Edits to an antibody Fv against a Rhizobiaceae tail assembly chaperone

The target is a tail assembly chaperone E/41/14-like protein from Rhizobiaceae, possibly a single domain of it.

Target sequence: MTTIKLSTPVEHSGVTYSEISFDDPTVGDLAAADLVKGETHQMLAVLSSMSGVPIPALKKIKAKEFAKFSKAIDLGNEPEPTTGE

Starting Fv, numbered sequentially along each chain: VH: QVQLVQSGAEVKKPGASVKVSCKASGYTLSNHIIHWVRQAPGQRLEWMGWIQWLNGQTRYSQKFQDRVTITRDTSTTTAYMELSSLRSEDTAVYYCALTRGSLGPGRSTIWGQGTMVTVSS VL: DIVMTQSPDSLAVSLGERATINCKSSQSLLYDDDNIYYLAWYQQKPGQPPNLLIYWAVLQASGVPDRFSGSGSGTDFTLTISSLQAEDVAVYYCHQSYEEPFTFGGGTKVEIK

The two are predicted to dock like this:
């Protein structure tokens, strides 16, 4: 389980998110990607299934903070390129 | 593994209050939300409100907002629902349910065993 | 409030046969552009709490047998039990978590024929 604290909390439907905890992904979480189109939206669907945090809330996270999620969360993907952030 | 264990059945008179407890065990709560839902005999489930674990923020169904109070105690990992000014139509099984991050059910949604509250004149 | 209407109210199905339960919402449950519907299906047996079967209209909850599947979009949703087992005798509820107050359908009682 990986926990990421948000420097800027986000709010959705009356719920405030100041940290997000992700379970290790299951095949069921990966199936959530089939509901959406586009690589970024597919990643959001998987992260939403792993954490329970709704996609609209994840979309409000600042892009630089969101980039930390992809690096901190092992989804079974190939190693990411180490380009400048 | 997470379990929700609720307090035992209660019998109340009209006008009294009831406070039902819901203890989470086997887990450290984080971005979890605890809902309270009731079911009168032979009726559909009816959502009453929720509490966000981390910050204690609550939302109540408009139907119950004047009579329901939802609280939590982080030291005992226990949520509470108190319903005041009880009437006979409040006779129901009261459930707590745990969702993670979301206000709706997801992969790790669990329910307590239910607490029967009987309101009789 | 979003009204959830289930049909039929009761259903008798032979062991091993398909059971189909319908749910209609009074408005779309699509929360954004991502084809995700905030619709769930629960199974409830007498004296027990609800047991989650399906979330986001189509995804199985943990530990749910493969014979349970969800489908639908917009306002029309279906729970299918592909091969009814004796332990599937229960009342089934649809539930929306799109907007407060969160609401449940009236239930469909499934029995062995």
């Amino acid at each position: 389980m990986t926990t990421i604290k948000l420097s800027t909390p986000v709010e959705h439907s009356g719920v405030t998110y100041s940290e997000i905890s992700f379970d290790d992904p299951t095949v069921g979480d990966l199936a959530a990607a089939d509901l959406v189109k586009g690589e970024t939206h597919q990643m959001l669907a998987v992260l939403s299934s792993m954490s329970g945090v709704p996609i609209p809330a994840l979309k409000k996270i600042k892009a630089k903070e969101f980039a930390k999620f992809s690096k901190a969360i092992d989804l079974g993907n190939e190693p990411e390129p180490t380009t400048g952030e | 593994q997470v379990q929700l264990v609720q307090s035992g059945a209660e019998v109340k008179k009209p006008g009294a209050s009831v406070k039902v407890s819901c203890k989470a065990s086997g887990y450290t709560l984080s971005n979890h939300i605890i809902h309270w839902v009731r079911q009168a005999p032979g009726q559909r489930l009816e959502w009453m409100g929720w509490i966000q674990w981390l910050n204690g923020q609550t939302r109540y169904s408009q139907k119950f907002q004047d009579r329901v109070t939802i609280t939590r105690d982080t030291s005992t990992t226990t949520a509470y629902m108190e319903l005041s000014s009880l009437r006979s139509e409040d006779t129901a099984v009261y459930y707590c349910a745990l969702t993670r991050g979301s206000l709706g059910p997801g992969r790790s949604t669990i329910w307590g065993q239910g607490t029967m509250v009987t309101v009789s004149s | 409030d979003i009204v959830m209407t289930q049909s039929p109210d009761s259903l008798a199905v032979s062991l091993g046969e398909r059971a189909t339960i319908n749910c209609k919402s009074s408005q779309s449950l699509l929360y954004d552009d991502d084809n995700i519907y905030y619709l769930a299906w629960y199974q409830q047996k007498p004296g027990q709490p609800p047991n989650l079967l399906i979330y986001w209209a189509v995804l199985q909850a943990s530990g749910v047998p493969d014979r349970f599947s969800g489908s639908g979009s917009g306002t029309d949703f279906t729970l299918t039990i592909s091969s009814l087992q004796a332990e599937d005798v229960a009342v089934y509820y649809c539930h929306q978590s799109y907007e407060e107050p969160f609401t449940f359908g009236g239930g469909t009682k499934v029995e062995i024929k």

All structures here are computed, so every effect on binding is a prediction rather than a measurement.

The first mutant takes heavy-chain Ser30 to Met and Gly101 to Phe, with light-chain Tyr38 to Asn and Trp56 to Tyr. Against its parent, the starting design, it is predicted to bind far more weakly. No reliable pose emerges, so the cause is uncertain. Met cannot reproduce Ser30's hydrogen bonds to target Glu19 and Ser21, and Phe adds bulk where the CDR-H3 backbone bonds to target Tyr17. Trp56 had rested against target Ser48 and Ser49. The edits are dropped.

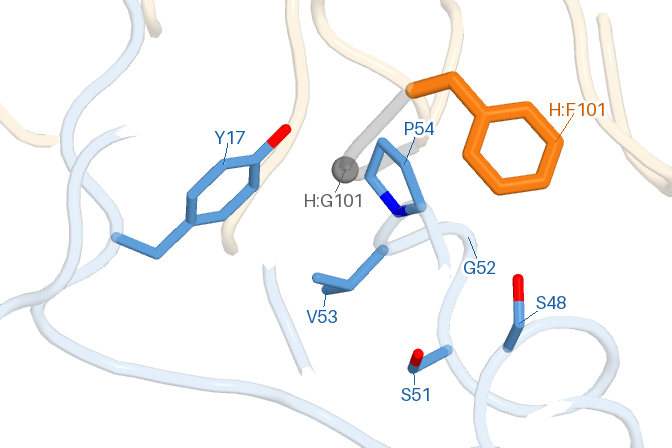
Heavy-chain Gly101 to Phe near target Tyr17, Ser51 and Gly52, with the old side chain gray, the new one orange and target residues blue. Here and below, any dashes link polar atoms that lie close in one sampled model; the text goes by what most predictions agree on, which may be fewer bonds.

The next mutant changes heavy-chain Tyr27 to Trp and Arg107 to Lys, and light-chain Asp32 to Gly and Tyr55 to Phe. Its modelled hold on the target is neither tighter nor looser. Lys107 keeps the salt bridge to target Asp29 and adds another to Asp23, while Phe55 lacks the hydroxyl that bonded to target Ser49. Gain and loss may cancel. The other edited positions hardly reach the target, and the parent stays.

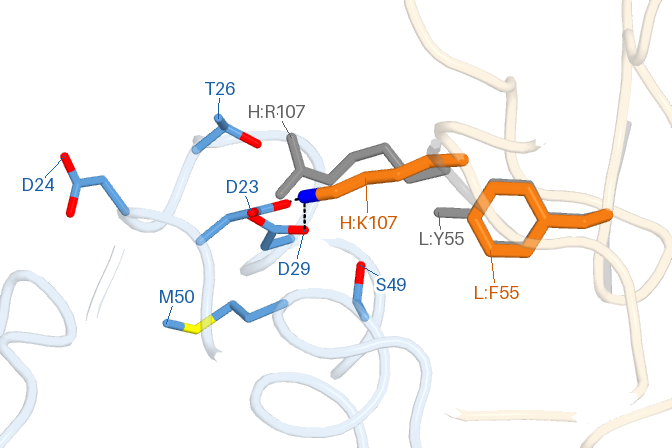
Heavy-chain Arg107 to Lys and light-chain Tyr55 to Phe, with target Asp23, Asp29 and Ser49.

Heavy-chain Ser30 to Thr, Ser102 to Gly and Pro105 to Met come with light-chain Asp32 to Glu. The prediction flags a possible affinity gain. Thr30 keeps the bond to target Ser21, and neighboring heavy-chain Asn31 now bonds to that serine and packs against target Ile20. Gly102 trades a backbone bond with target Gly52 for the one to Tyr17 that Gly101 used to make. Met105 and Glu32 have no stable contact. Removing a proline and adding a glycine may let CDR-H3 settle differently, though no edit is isolated. This mutant becomes the parent.

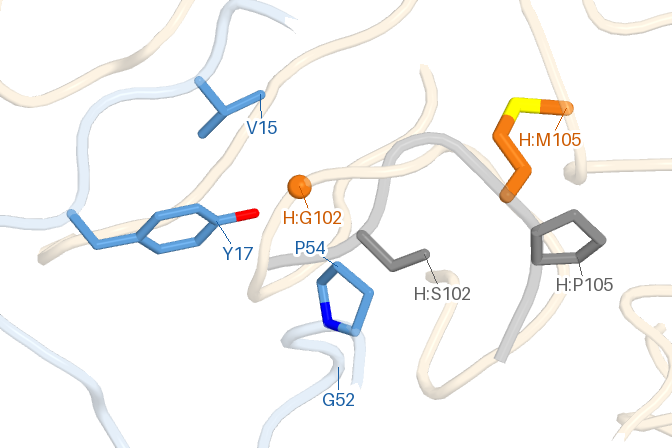
Heavy-chain Ser102 to Gly and Pro105 to Met, with target Val15, Tyr17, Gly52 and Pro54.

Now heavy-chain Asn31 goes to Phe, Gly102 to Trp and Arg107 to Tyr, and light-chain Tyr31 to Leu. Versus the parent, this mutant is expected to bind much more weakly. It cannot be placed on the target with confidence. Phe lacks the amide with which Asn31 could bond along the target's Glu19 to Ser21 strand, Trp may crowd the close backbone approach at 102, and Leu removes the ring lying on target Pro56. None is kept.

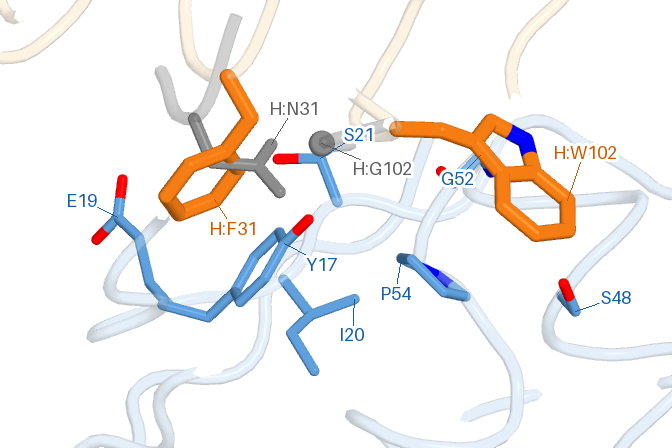
Heavy-chain Asn31 to Phe and Gly102 to Trp, with target Tyr17, Glu19, Ser21 and Gly52.

Another mutant combines heavy-chain Arg59 to Lys, Arg100 to Pro and Leu103 to Met with light-chain Tyr31 to Trp. The computed effect is a looser hold. Pro100 gives up the salt bridge to target Asp23, a plausible cost, and Met103 loses the packing on target Pro54. Lys59 preserves the bond to the backbone of target Ser13, and Trp31 reaches target His12 as well as Pro56, but the set is discarded.

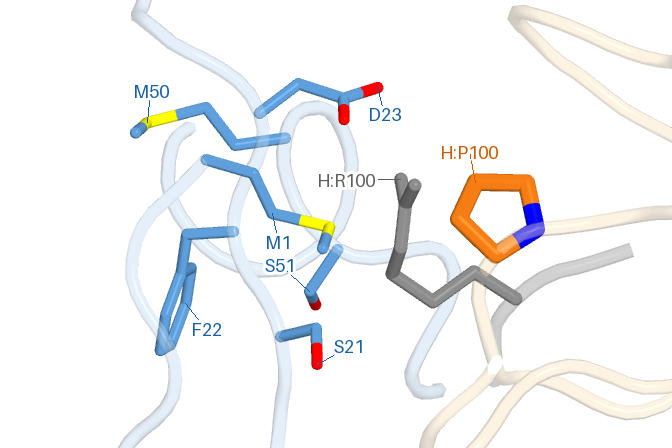
Heavy-chain Arg100 to Pro, with target Ser21, Asp23 and Ser51.

Heavy-chain Asn31 to Leu is joined by light-chain Tyr31 to Phe and Ile36 to Leu. The model flags a large possible affinity loss, and offers no trustworthy pose. The light-chain edits look conservative, although they alter side chains that touch target Pro56, Leu35 and Val36. Suspicion falls on heavy-chain Leu31, which, like Phe, puts a bulky nonpolar group against the strand's polar edge. The parent is unchanged.

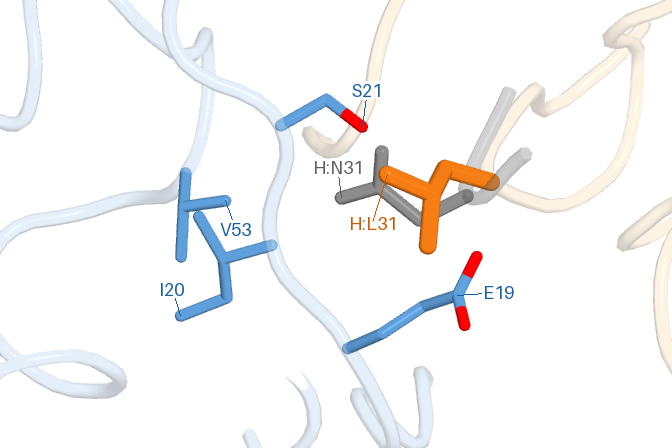
Heavy-chain Asn31 to Leu, with target Glu19, Ile20 and Ser21.

Within heavy-chain CDR-H3, Gly101 goes to Gln, Leu103 to Trp and Arg107 to Asn. This mutant is predicted to bind more weakly than the parent. Gln101 packs against target Ile20, Ser21 and Val53 and bonds to the Ser21 backbone, but heavy-chain Asn31 and Arg100 lose contacts in that same spot. The new side chain seems to displace its neighbors. Trp103 and Asn107 touch what their predecessors did, and the edits are set aside.

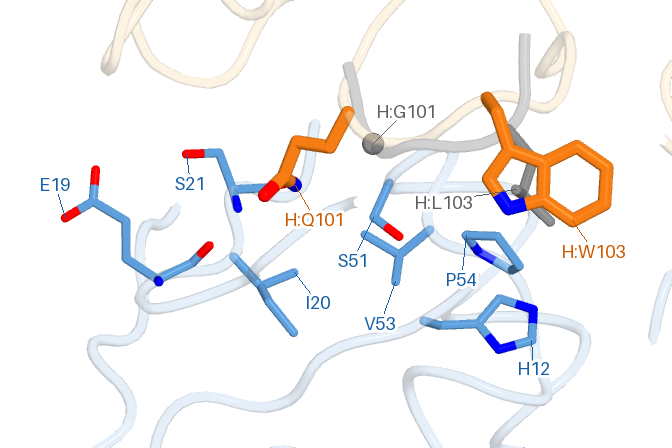
Heavy-chain Gly101 to Gln and Leu103 to Trp, with target Ile20, Ser21, Val53 and Pro54.

Heavy-chain Arg59 to Lys and light-chain Tyr31 to Trp return, this time with heavy-chain Arg100 to Tyr. The expected hold is looser. Tyr100 packs on target Ser21 and bonds through its backbone to Tyr17, but has no charge to offer Asp23. Heavy-chain Asn31 also loses its bonds to Ser21, and Lys59 only grazes target Ser13. Since the Pro100 mutant shares the companion edits, the lost salt bridge is a likely but unproven cause. The parent stands.

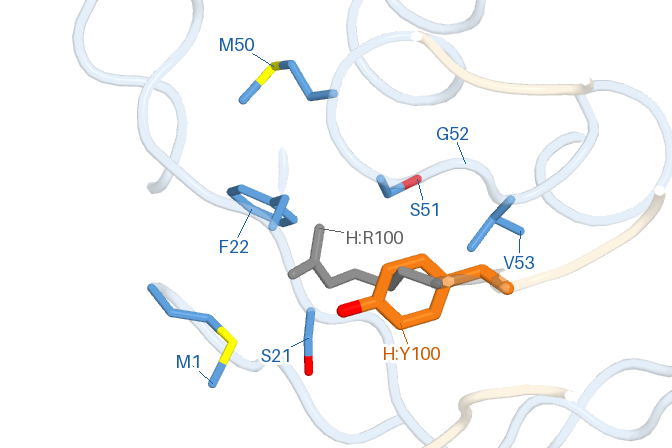
Heavy-chain Arg100 to Tyr, with target Ser21, Ser51 and Gly52.

The next edits are heavy-chain Leu103 to Pro and Arg107 to Lys, with light-chain Asp34 to Ser. The prediction points to a possible affinity gain. Lys107 forms a salt bridge with target Asp29, where the parent's arginine only brushed Ser49. Pro103 packs on target Val15 instead of Pro54 and may stiffen the loop. Ser34 removes a charge from beside the target's nonpolar Val36 and Ile55, while light-chain Tyr31 and Asn35 gain packing on Ile55 and Leu35, respectively. CDR-H1 loses some contact with the target strand, but these edits carry forward into a new parent.

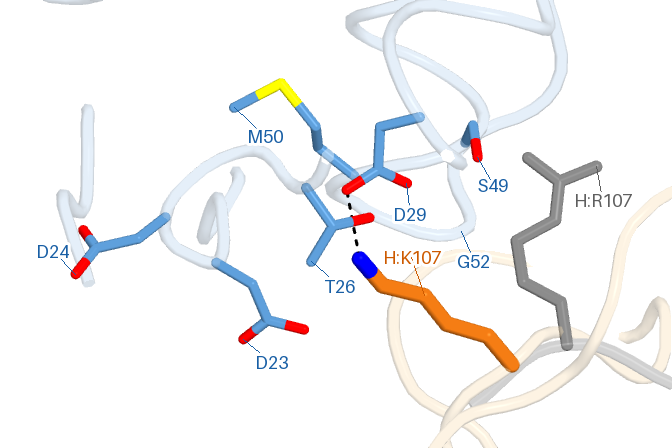
Heavy-chain Arg107 to Lys, with target Asp23, Asp29 and Ser49.

Heavy-chain Asn31 to Pro and Gln57 to Asn are combined with light-chain Ser97 to Gly. Mutant and parent are predicted to bind about equally. Pro31 loses the bond to the backbone of target Glu19, and the shorter Asn57 loses the one to target Gly14. New heavy-chain packing, by Thr30 on target Glu19 and by Ile33 and Gln52 on target Val15, may compensate. Position 97 makes no lasting contact either way. The parent is retained.

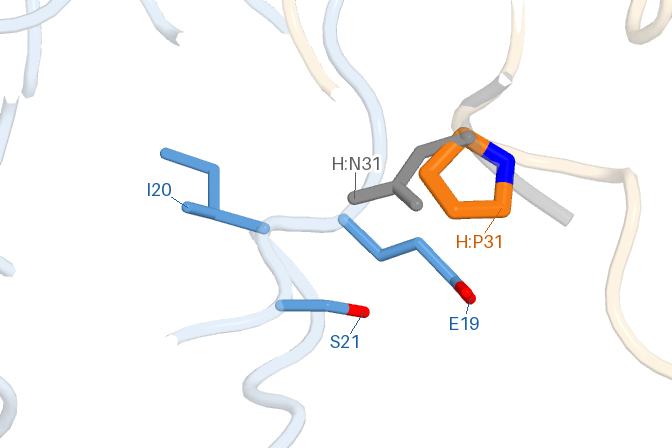
Heavy-chain Asn31 to Pro, with target Glu19, Ile20 and Ser21.

Heavy-chain Gln57 to Asn and Gly101 to Leu accompany light-chain Tyr31 to Lys and Leu59 to Phe. The modelled hold is far looser. Tyr31 bonded to target His41 and packed against His41, Ile55 and Pro56, and the flexible, charged Lys keeps none of this. Leu101 reaches target Tyr17, but light-chain Tyr55 and Glu32 lose their links to target Ser49 and Lys59. Phe59 covers the same helical patch as Leu, at target Ala31, Ala32 and Leu35, making positions 31 and 101 likelier causes. Nothing carries forward.

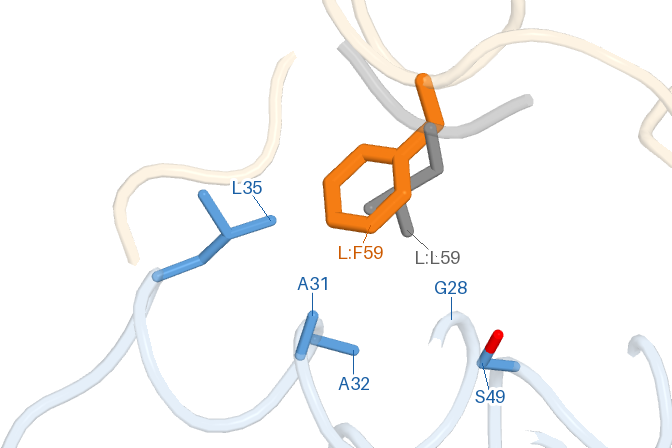
Light-chain Leu59 to Phe, with target Ala31, Ala32 and Leu35.

Heavy-chain Gly101 and Ser108 each go to Arg, while light-chain Tyr31 goes to Lys and Tyr55 to Trp. The computed flag is a large possible affinity loss. With no dependable pose, explanations rest on the parent: Arg101 may not fit beside target Tyr17 and Ser51 to Val53, the ring on target Pro56 is gone again, and Trp55 has no hydroxyl for target Ser49. The mutant is dropped.

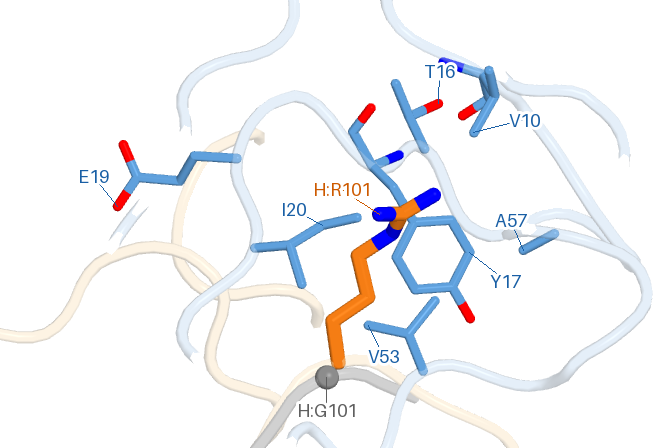
Heavy-chain Gly101 to Arg, laid onto the parent's pose, with target Tyr17, Ile20 and Val53.

Heavy-chain Asn31 to Pro is tried again, now with heavy-chain Ser108 to Phe. This mutant is expected to bind more tightly than the parent. Pro31 exchanges contact with target Glu19 for packing on Ser21, so a compact nonpolar residue appears acceptable here. Phe108 has no steady contact, yet its CDR-H3 neighbors gain some: Arg100 with target Ser51, Met105 with Gly52, and Lys107 with the Ser49 backbone. Phe108 may help shape the loop, though it is never tested alone. Light-chain Glu32 loses its salt bridge to target Lys59. Both edits enter the parent.

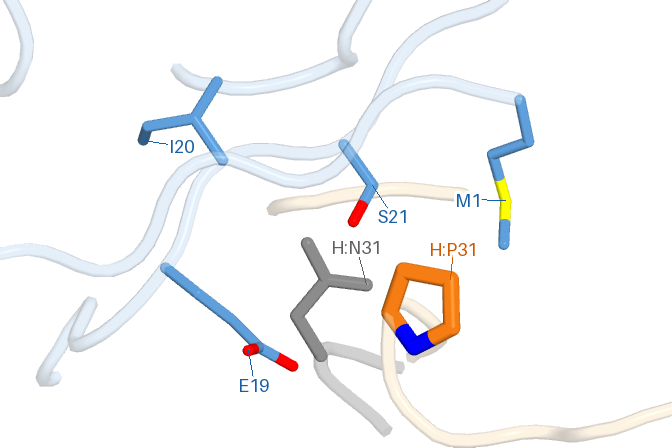
Heavy-chain Asn31 to Pro, with target Glu19, Ile20 and Ser21.

Heavy-chain Arg100 to Gln comes with light-chain Ile36 to Leu, Tyr55 to Ile and Leu59 to Gly. The predicted grip is much looser. Gln100 bonds to the backbone of target Ser21 but forfeits the Asp23 salt bridge. Ile55 loses the bond to target Ser49, and Gly59 uncovers target Ala31, Ala32 and Leu35, while Leu36 packs as Ile did. Losses on both chains probably add up, despite a new salt bridge from light-chain Asp33 to target Lys59. The parent stays.

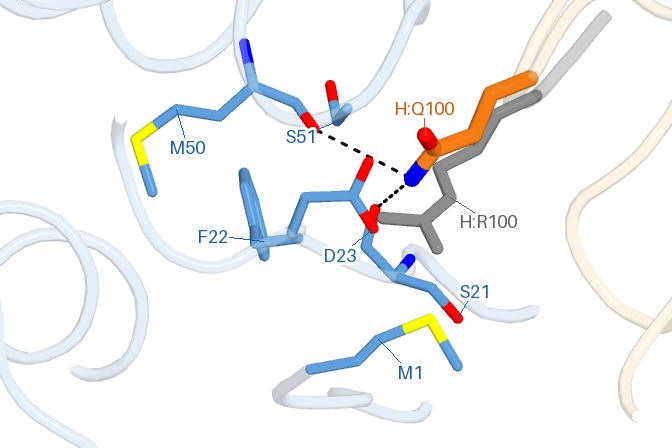
Heavy-chain Arg100 to Gln, with target Ser21, Asp23 and Ser51.

Heavy-chain Gly102 reverts to Ser, alongside light-chain Asn35 to Tyr and Tyr55 to His. The model signals a large possible affinity loss. Ser102 keeps the backbone bond to target Gly52 and adds packing on Pro54, so its own contacts do not explain the drop. Tyr35 still touches target Leu35 but loses the backbone pairing with it. His55 scarcely reaches target Ser49, and heavy-chain Lys107 lets go of that residue too. These lost bonds may be responsible, and the edits are not kept.

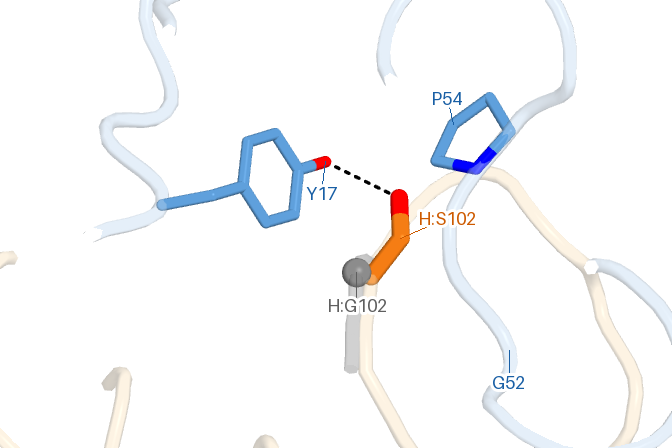
Heavy-chain Gly102 to Ser, with target Tyr17, Gly52 and Pro54.

Heavy-chain Thr30 to Asp is combined with light-chain Leu30 to Arg and Ser97 to Gly. Versus the parent, the mutant is predicted to bind more tightly. The edited residues do not show why: Asp30 sits near the like charge of target Glu19, and neither light-chain position holds a contact. The benefit may be indirect, since heavy-chain Met105 extends over target Val53 and Pro54 and Arg100 bonds to target Ser21, although light-chain Tyr31 and Trp56 give up contacts with target Lys59 and Leu35. The edits are kept.

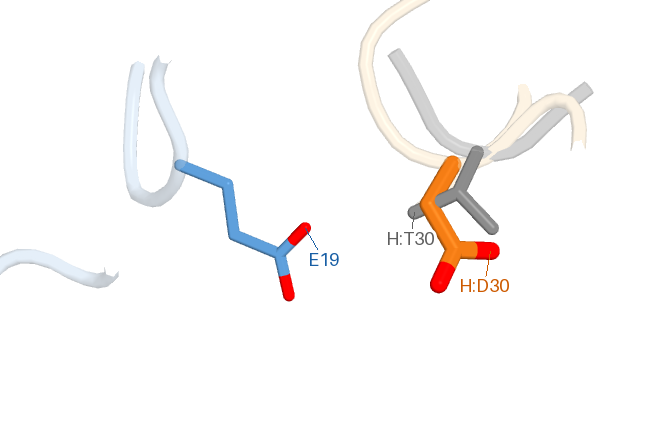
Heavy-chain Thr30 to Asp beside target Glu19.

That mutant is the best design overall, with a confidently modelled interface and far better predicted binding than the start. It carries heavy-chain Asp30, Pro31, Gly102, Pro103, Met105, Lys107 and Phe108, and light-chain Arg30, Glu32, Ser34 and Gly97.

Final sequence: VH: QVQLVQSGAEVKKPGASVKVSCKASGYTLDPHIIHWVRQAPGQRLEWMGWIQWLNGQTRYSQKFQDRVTITRDTSTTTAYMELSSLRSEDTAVYYCALTRGGPGMGKFTIWGQGTMVTVSS VL: DIVMTQSPDSLAVSLGERATINCKSSQSLRYEDSNIYYLAWYQQKPGQPPNLLIYWAVLQASGVPDRFSGSGSGTDFTLTISSLQAEDVAVYYCHQGYEEPFTFGGGTKVEIK

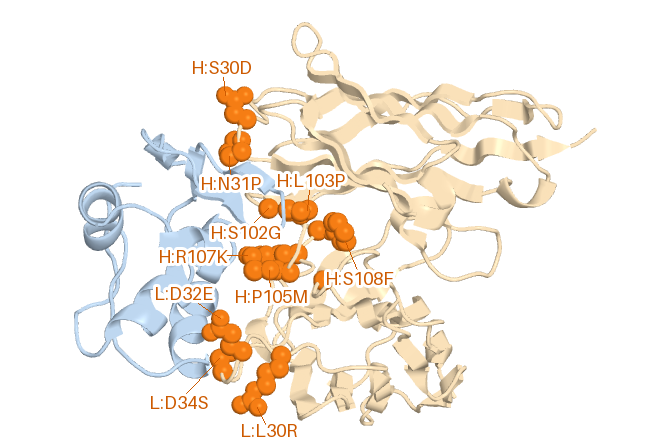
The final complex, with the target pale blue, the binder pale orange and side chains that differ from the start as orange spheres.

For this target, the predictions favor a heavy-chain CDR-H3 that lies close to the surface: Arg100 pairing with target Asp23, glycines at 101 and 102 beside target Gly52, and nonpolar Pro103 and Met105 covering target Val15 and Gly52 to Pro54. Lys suits 107, where it can reach target Asp29 or the Ser49 backbone. Heavy-chain position 31 accepts compact Asn or Pro against the target strand, and CDR-H2 supplies Trp50 for target Val15 and polar side chains for the backbone at Ser13, Gly14 and Thr16.

On the light chain, they favor Tyr31 over target Ile55 and Pro56, Asn35 pairing with the backbone of target Leu35, and nonpolar Ile36, Trp56, Val58 and Leu59 around the target's Ala31 to Val36 patch. Tyr55 provides a hydroxyl for target Ser49, though Phe is tolerated in one mutant. The edits to avoid are added bulk at heavy-chain 101 or 102, Phe or Leu at heavy-chain 31, removal of Arg100's charge and replacement of light-chain Tyr31. Every mutant carries several edits, so these preferences are inferred from combinations.